# Fitting a minibinder to a UPF0311 protein

The target is the UPF0311 protein GCM10011487_39490 from Pseudomonadota, or possibly one domain of it: MPTRRELMGAAALLAVQGDALAATAPAGEVRTRFAFEAHVTVDAPHVIGPSAHGLRRIVPIRGGEVTGPLLQGKVVPGGADWQFVRPDGVLQIEAKYTLQATDGALIMVTNRGLRHGPPDVIDRLARGEAVDPSLYYFRTSAEFEAPLDSKHAWLNRALFIGVAQRTAAAAIIKFHELL

The starting design is a minibinder of 71 residues: SRPNLLNHLGLKDYPPEQQERHLRVFIPMSGEVVRQKERDLGPDDPVTRDAAEFYESLKEDLRRVEAEIAQ

This is the structural model for those sequences.
Amino acid sequence: MPTRRELMGAAALLAVQGDALAATAPAGEVRTRFAFEAHVTVDAPHVIGPSAHGLRRIVPIRGGEVTGPLLQGKVVPGGADWQFVRPDGVLQIEAKYTLQATDGALIMVTNRGLRHGPPDVIDRLARGEAVDPSLYYFRTSAEFEAPLDSKHAWLNRALFIGVAQRTAAAAIIKFHELL
Amino acid sequence: SRPNLLNHLGLKDYPPEQQERHLRVFIPMSGEVVRQKERDLGPDDPVTRDAAEFYESLKEDLRRVEAEIAQ
């Protein structure tokens, strides 16, 4: 590992070592850590049709699992993803739903993002084929709201980036905390 | 096979007549976006080419739906 002095000499390009890296980022740099993954099971969309923003649809969320080092639990049924397909083919998402941690705490999720790729890749995804996630773009920004009297309260003070992929019946989102 | 965007749009399980009605409104919106990107970025920019491919795929979907209705 480079010395602390070398890291500072390379300025903005390198992170400070050790556990202090989990608490802060060098000035002008973006740093993340993997926090947890949500496997979000969905139903067929309710299609409103072409509207002011694009082709509007709502995708019901039926449940799922949460796994990872910083949160474990379930996706609570009853949320949805308010989506539209933009006229340029970009899917724009805004999902709102609830997680239940293994200790019983309820956590609200708001997850906004974009998914796009070549039409042939997107068609393969829609048919339920296994598609290499590097062939399309699926990225989100997320916020979580947790009870202040829970061990999850740190979520209220953090922003997250989601790295996502789509399967036939689910979206799988790896949430990375912005440090 | 050729791209089929009906599932991406969420329309796969909808009646063909409803697919047709939605496509007939959405396709002109897509065409306008292509023209704007051609003007702003040029026809060879990857963003323009992706939008154009999406637009052409929508038109092919409409032709398929029209053929299905006609049978």
């Amino acid at each position: 590992m480079p010395t602390r002095r070398e890291l500072m000499g390379a300025a903005a390009l390198l992170a400070v070592q050790g556990d202090a890296l989990a608490a802060t980022a060098p000035a002008g740099e973006v740093r993340t850590r993997f926090a947890f993954e949500a496997h979000v099971t969905v139903d067929a969309p309710h299609v409103i049709g072409p509207s002011a923003h694009g082709l509007r649809r709502i995708v019901p969320i039926r449940g799922g699992e949460v796994t990872g080092p910083l949160l474990q639990g379930k996706v609570v049924p009853g949320g949805a993803d308010w989506q539209f397909v933009r006229p340029d083919g970009v899917l724009q998402i805004e999902a709102k739903y609830t997680l239940q941690a293994t200790d019983g705490a309820l956590i609200m999720v708001t997850n906004r993002g974009l998914r796009h790729g070549p039409p042939d890749v997107i068609d393969r995804l829609a048919r339920g084929e296994a598609v290499d996630p590097s062939l399309y773009y699926f990225r989100t920004s997320a916020e979580f709201e947790a009870p202040l009297d829970s061990k999850h309260a740190w979520l209220n003070r953090a922003l997250f980036i989601g790295v996502a992929q789509r399967t036939a019946a689910a979206a799988i989102i790896k949430f990375h905390e912005l440090l | 096979s050729r791209p089929n965007l009906l599932n991406h749009l969420g329309l796969k399980d909808y009646p063909p007549e409803q697919q047709e009605r939605h496509l007939r409104v959405f396709i002109p919106m897509s065409g306008e976006v292509v023209r704007q990107k051609e003007r702003d970025l040029g026809p060879d920019d990857p963003v323009t080419r992706d939008a154009a491919e999406f637009y052409e795929s929508l038109k092919e979907d409409l032709r398929r739906v029209e053929a299905e209705i006609a049978q």

The site has three parts. The target's strands present Val47, Pro50, Leu55, Arg57 and Val85; a loop projects Pro87 and Asp88; and a helix runs from Pro119 to Arg127. The binder meets them with three helices and its loops.

All structures here, and every gain or loss in binding, come from computation and have not been checked by experiment. Each variant is made from the running best and compared with it.

## Helix 1 and the surface around Val85

The first variant, R2E with H8R, is predicted to bind far worse. The binder's Arg2 has no steady contact, but its His8 rests on the target's Ile122 and hydrogen-bonds with Arg57 and the Gly89 backbone. The variant cannot be placed reliably on the target. An arginine so near the target's Arg57 may be repelled, although the two changes cannot be judged separately. The starting design remains the running best.

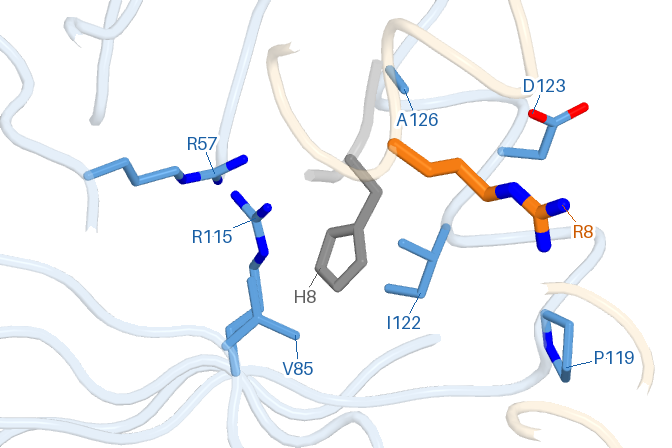
H8R near the target's Arg57, Val85 and Ile122, with the old side chain in gray, the new one in orange and target residues in blue. Dashes in these pictures mark polar contacts in a single prediction; the text counts only contacts that most of the models share.

Combining L9R and F54M is expected to hurt greatly. The binder's Leu9 lies against the target's Leu55 and Val85, with its backbone bonded to Arg57, while Phe54 in helix 3 covers Pro87, Asp88 and Gly89. Again no dependable bound arrangement emerges. Putting a charge on a hydrophobic patch is a plausible cause, as is losing the aromatic ring, and neither change is kept.

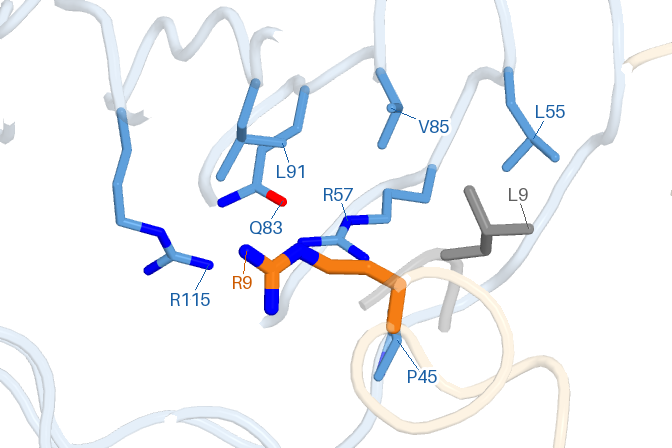
L9R, overlaid on the earlier design's pose, near the target's Leu55, Arg57 and Val85.

With L9E and F26E, the binder is much less likely to bind, by the model. Its Phe26, in helix 2, spans the target's Gly54, Leu55, Val85, Arg86 and Pro87, sharing a largely nonpolar surface with Leu9. With both replaced, the binder's position becomes uncertain. Carboxylates are costly to strip of water, and even the nearby Arg57 apparently cannot compensate. The pair is discarded.

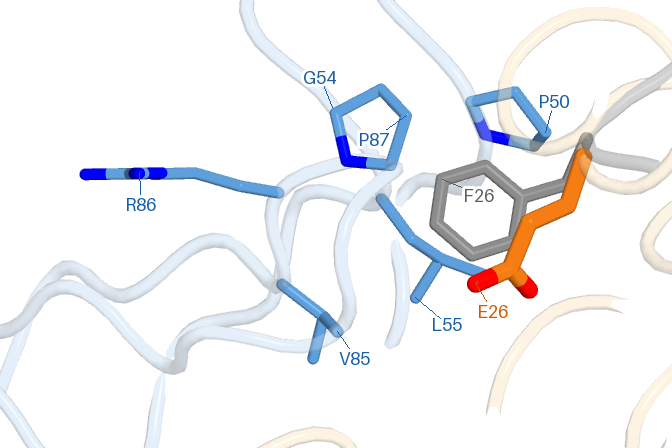
F26E, overlaid on the earlier design's pose, near the target's Leu55, Val85 and Pro87.

The pair H8F and E53Q is predicted to bind better. The binder's Phe8 gives up histidine's hydrogen bond to the target's Gly89, keeps the backbone bond to Arg57, and packs against Val85 and Leu91 as well as Ile122. In helix 3, Gln53 still touches the target's Pro119 but no longer holds a negative charge near Asp120. Better hydrophobic packing, relief of repulsion, or both may outweigh the lost hydrogen bonds, which include one from the binder's Tyr14 to the target's Pro45. This variant becomes the running best.

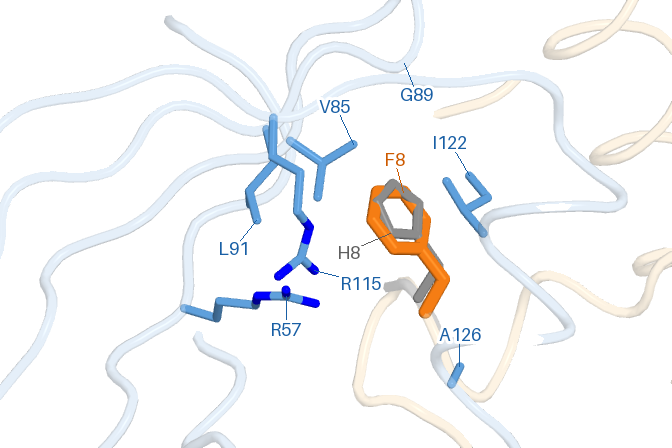
H8F among the target's Arg57, Val85, Leu91 and Ile122.

## Around the Pro87 loop

Introducing F26Q and V33Q is expected to hurt. The binder's Gln26 only grazes the surface that phenylalanine covers, whereas Gln33 keeps valine's contacts with the target's Pro87 and Asp88. Elsewhere, the binder's Pro3 loses Asp123, Leu9 loses its backbone bond to Arg57, and Leu11 leaves Val47. The pattern suggests that the ring at position 26 helps seat the whole binder, though V33Q may contribute to the loss. Both changes are dropped.

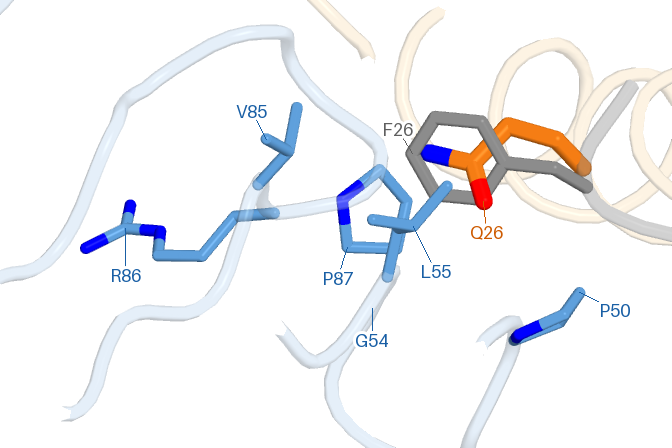
F26Q facing the target's Gly54, Leu55, Val85 and Pro87.

A variant carrying N4H and F54N is predicted to bind far worse. The binder's residue 4 keeps its backbone hydrogen bond to the target's Asp123. Asn54, however, trades broad packing over Pro87, Asp88 and Gly89 for a hydrogen bond to the Pro87 backbone, and the binder's Lys37 loses its packing and salt bridge with Asp88. The likeliest reading is that a small polar group cannot replace a ring covering this loop. The running best stands.

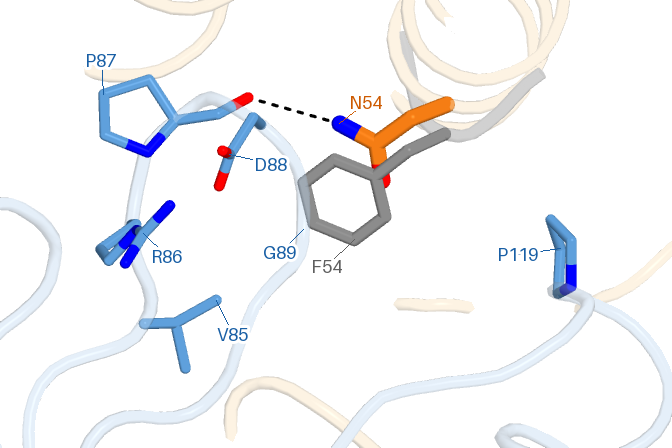
F54N beside the target's Pro87, Asp88 and Gly89.

## The binder's N-terminal end and the target helix

On its own, P3H is expected to make little difference. Histidine in this binder loop touches the same target residues as proline: Pro119, Asp120 and Asp123. The position evidently tolerates a polar ring without profiting from it, so proline stays.

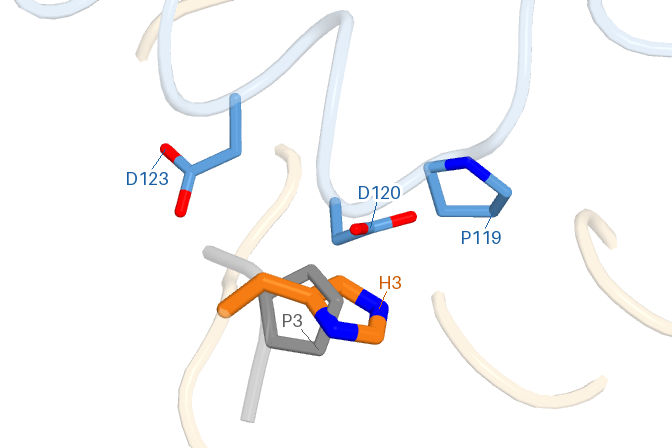
P3H against the target's Pro119, Asp120 and Asp123.

P3M makes the binder more likely to bind, by the model. Methionine meets those same residues, and the binder's Asp50 now also packs against the target's Pro119. A flexible, nonpolar side chain may fit the helix surface more closely, but similar contacts for proline, histidine and methionine leave the reason unsettled. Met3 joins the running best.

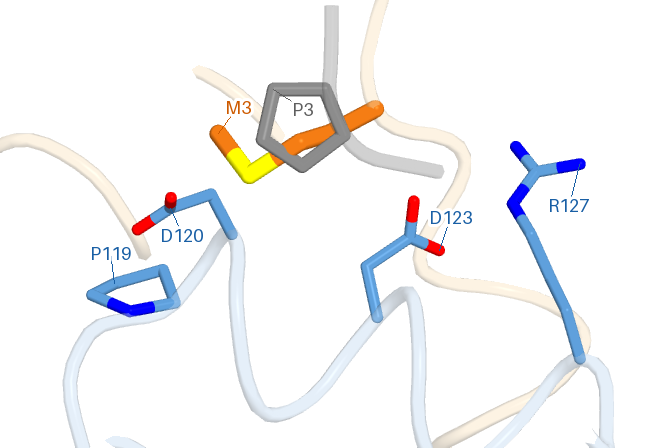
P3M along the target's Pro119, Asp120, Asp123 and Arg127.

Predicted binding is about the same after N7R. The binder's Asn7 rests on the target's Ala126; arginine keeps that contact, reaches Arg127 and forms a salt bridge with Asp123. It also brings its positive charge close to that of Arg127, so attraction and repulsion may cancel. Asn7 is retained.

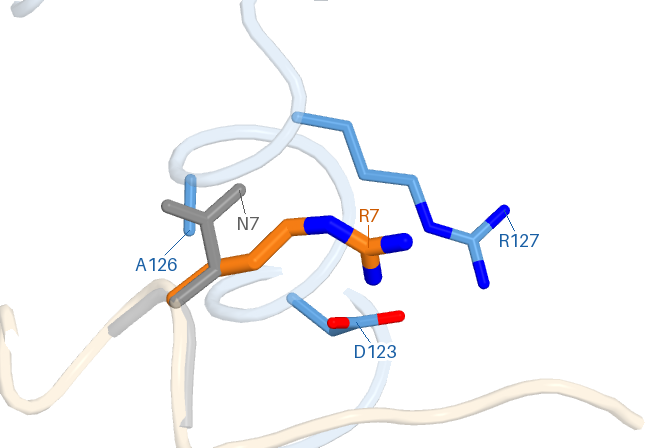
N7R near the target's Asp123, Ala126 and Arg127.

## Helices 1 and 2 along the strands

Together, M29Q and K37Y are expected to help. The binder's Gln29 preserves methionine's packing on the target's Pro87 and adds a hydrogen bond to the Ser51 backbone. Tyr37 still lies against the target's Asp88, with a hydrogen bond in place of lysine's salt bridge. Both side chains combine packing with a neutral hydrogen-bond donor, which may suit these polar spots, though the credit cannot be divided. The binder's Leu9 loses contact with Leu55, but the pair is carried forward.

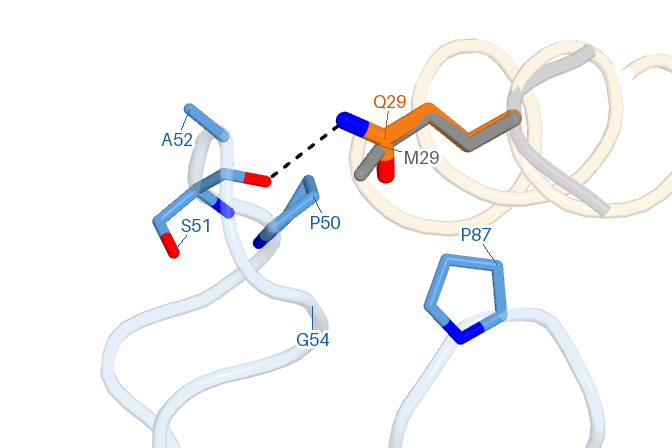
M29Q near the target's Pro50, Ser51 and Pro87.

The single change L9Y is predicted to bind far worse. The binder's backbone bond to the target's Arg57 survives, but leucine's packing on Val85 disappears. A bulky, rigid ring probably cannot settle where the branched chain does. Together with the paired arginine and glutamate changes, this suggests that position 9 needs a compact hydrophobic residue, and Leu9 stays.

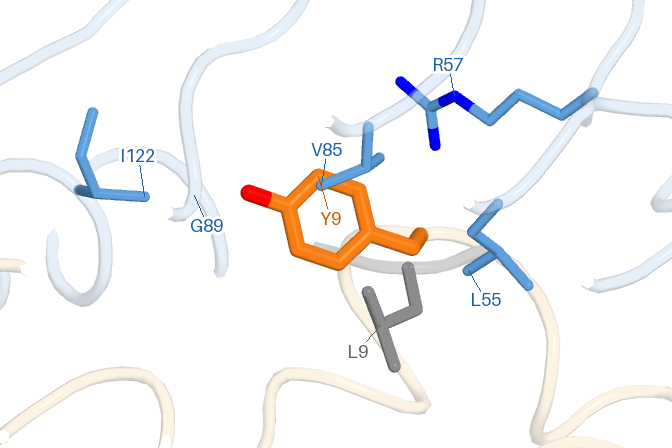
L9Y near the target's Leu55, Arg57 and Val85.

M3A with F26Y leaves the binder less likely to bind, by the model. Its Ala3 no longer reaches the target's Asp120, and its Asp50 loses Pro119. Tyr26 keeps Gly54, Leu55 and Pro87 but meets Val85 and Arg86 through backbone hydrogen bonds instead of packing. The shorter side chain at 3, the cost of burying a hydroxyl at 26, or both could be responsible. Neither change is adopted.

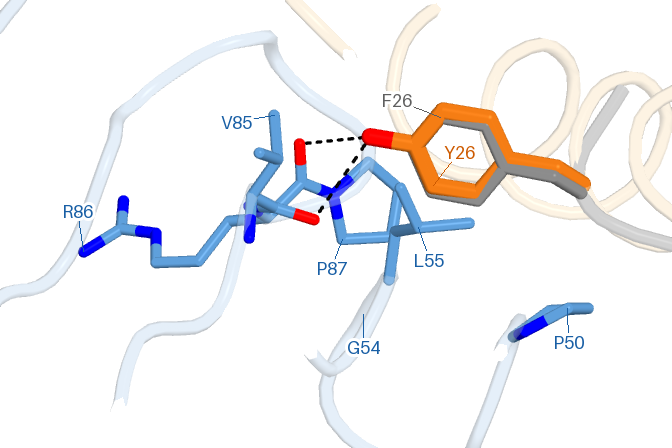
F26Y among the target's Leu55, Val85, Arg86 and Pro87.

The changes H22F and D50L are expected to hurt. The binder's Phe22 adds the target's Val47 to histidine's contacts with Gly49 and Pro50, and Leu50 in helix 3 touches Pro118 in place of Pro119. The binder's Phe8, which is off Leu91 in the running best, regains it. These contacts do not explain the decline, and the running best is unchanged.

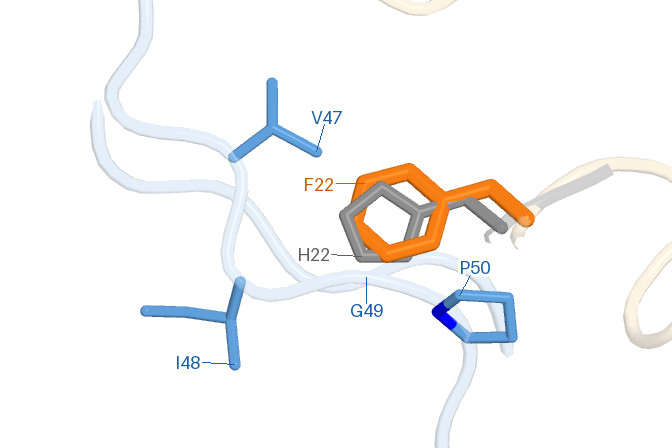
H22F over the target's Val47, Gly49 and Pro50.

Pairing V25T with Q29E is predicted to give a worse binder. Its Thr25 sits on the target's Pro50 as valine does. Glu29 still touches Pro87 but loses the bond to the Ser51 backbone, plausibly because a carboxylate cannot donate a hydrogen bond as an amide can. Threonine's added polarity may also count. Although the binder's Phe8 and Leu9 regain Leu91 and Leu55, the variant is set aside.

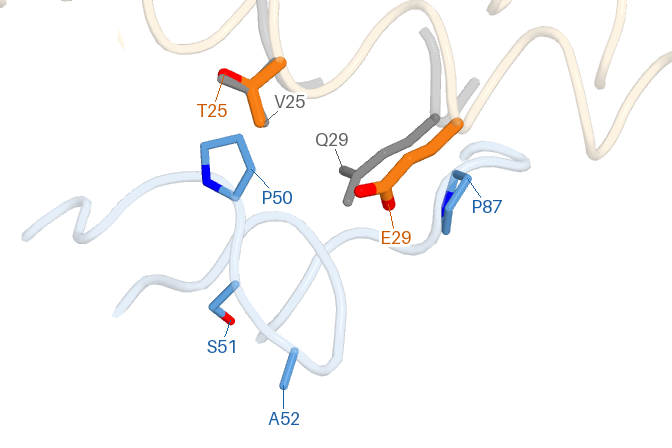
Q29E and V25T near the target's Pro50, Ser51 and Pro87.

By the model, G10N makes binding much less likely. Gly10, in the binder's loop after helix 1, only brushes the target's Pro45, Val47 and Arg57. Asparagine packs against Pro45 and Arg57 and hydrogen-bonds to the latter, while Phe8 gains Leu91 and both Leu9 and Leu11 gain Leu55. Yet Leu9 loses its backbone bond to Arg57, and Leu11 leaves Val47. Glycine's small size or backbone freedom probably lets this turn hold its neighbours in place, and it is kept.

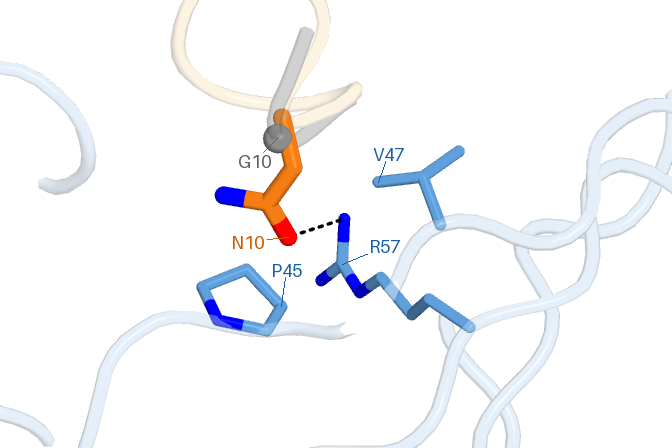
G10N beside the target's Pro45, Val47 and Arg57.

## What the target asks of a binder

The best design overall carries P3M, H8F, M29Q, K37Y and E53Q. It is predicted to bind far better than the start, and its interface is modelled with confidence.

Its sequence is: SRMNLLNFLGLKDYPPEQQERHLRVFIPQSGEVVRQYERDLGPDDPVTRDAAQFYESLKEDLRRVEAEIAQ

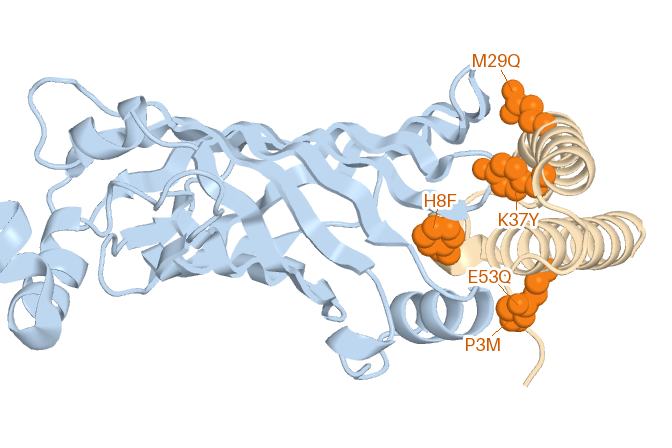
The whole final complex, with the target in pale blue, the binder in pale orange and side chains that differ from the start as orange spheres.

The predictions favor a hydrophobic centre on the binder: Phe8 against the target's Val85 and Ile122, Leu9 on Val85, Phe26 between Leu55 and Pro87, and Phe54 over Pro87 to Gly89. The backbones of binder residues 8 and 9 bond to the target's Arg57, with glycine preferred at 10. Leucine at 9 and glycine at 10 are supported by single changes, whereas the case for the phenylalanines rests on paired ones.

Around that centre, the predictions favor methionine at binder position 3 against the target helix, and neutral polar side chains at 29, 37 and 53, facing the target's Ser51, Asp88 and Asp120. They argue against charged or polar replacements in the centre, tyrosine at 9, and probably a carboxylate at 29. An added salt bridge or hydrogen bond brings no predicted gain here when it comes with a nearby like charge or displaces existing packing.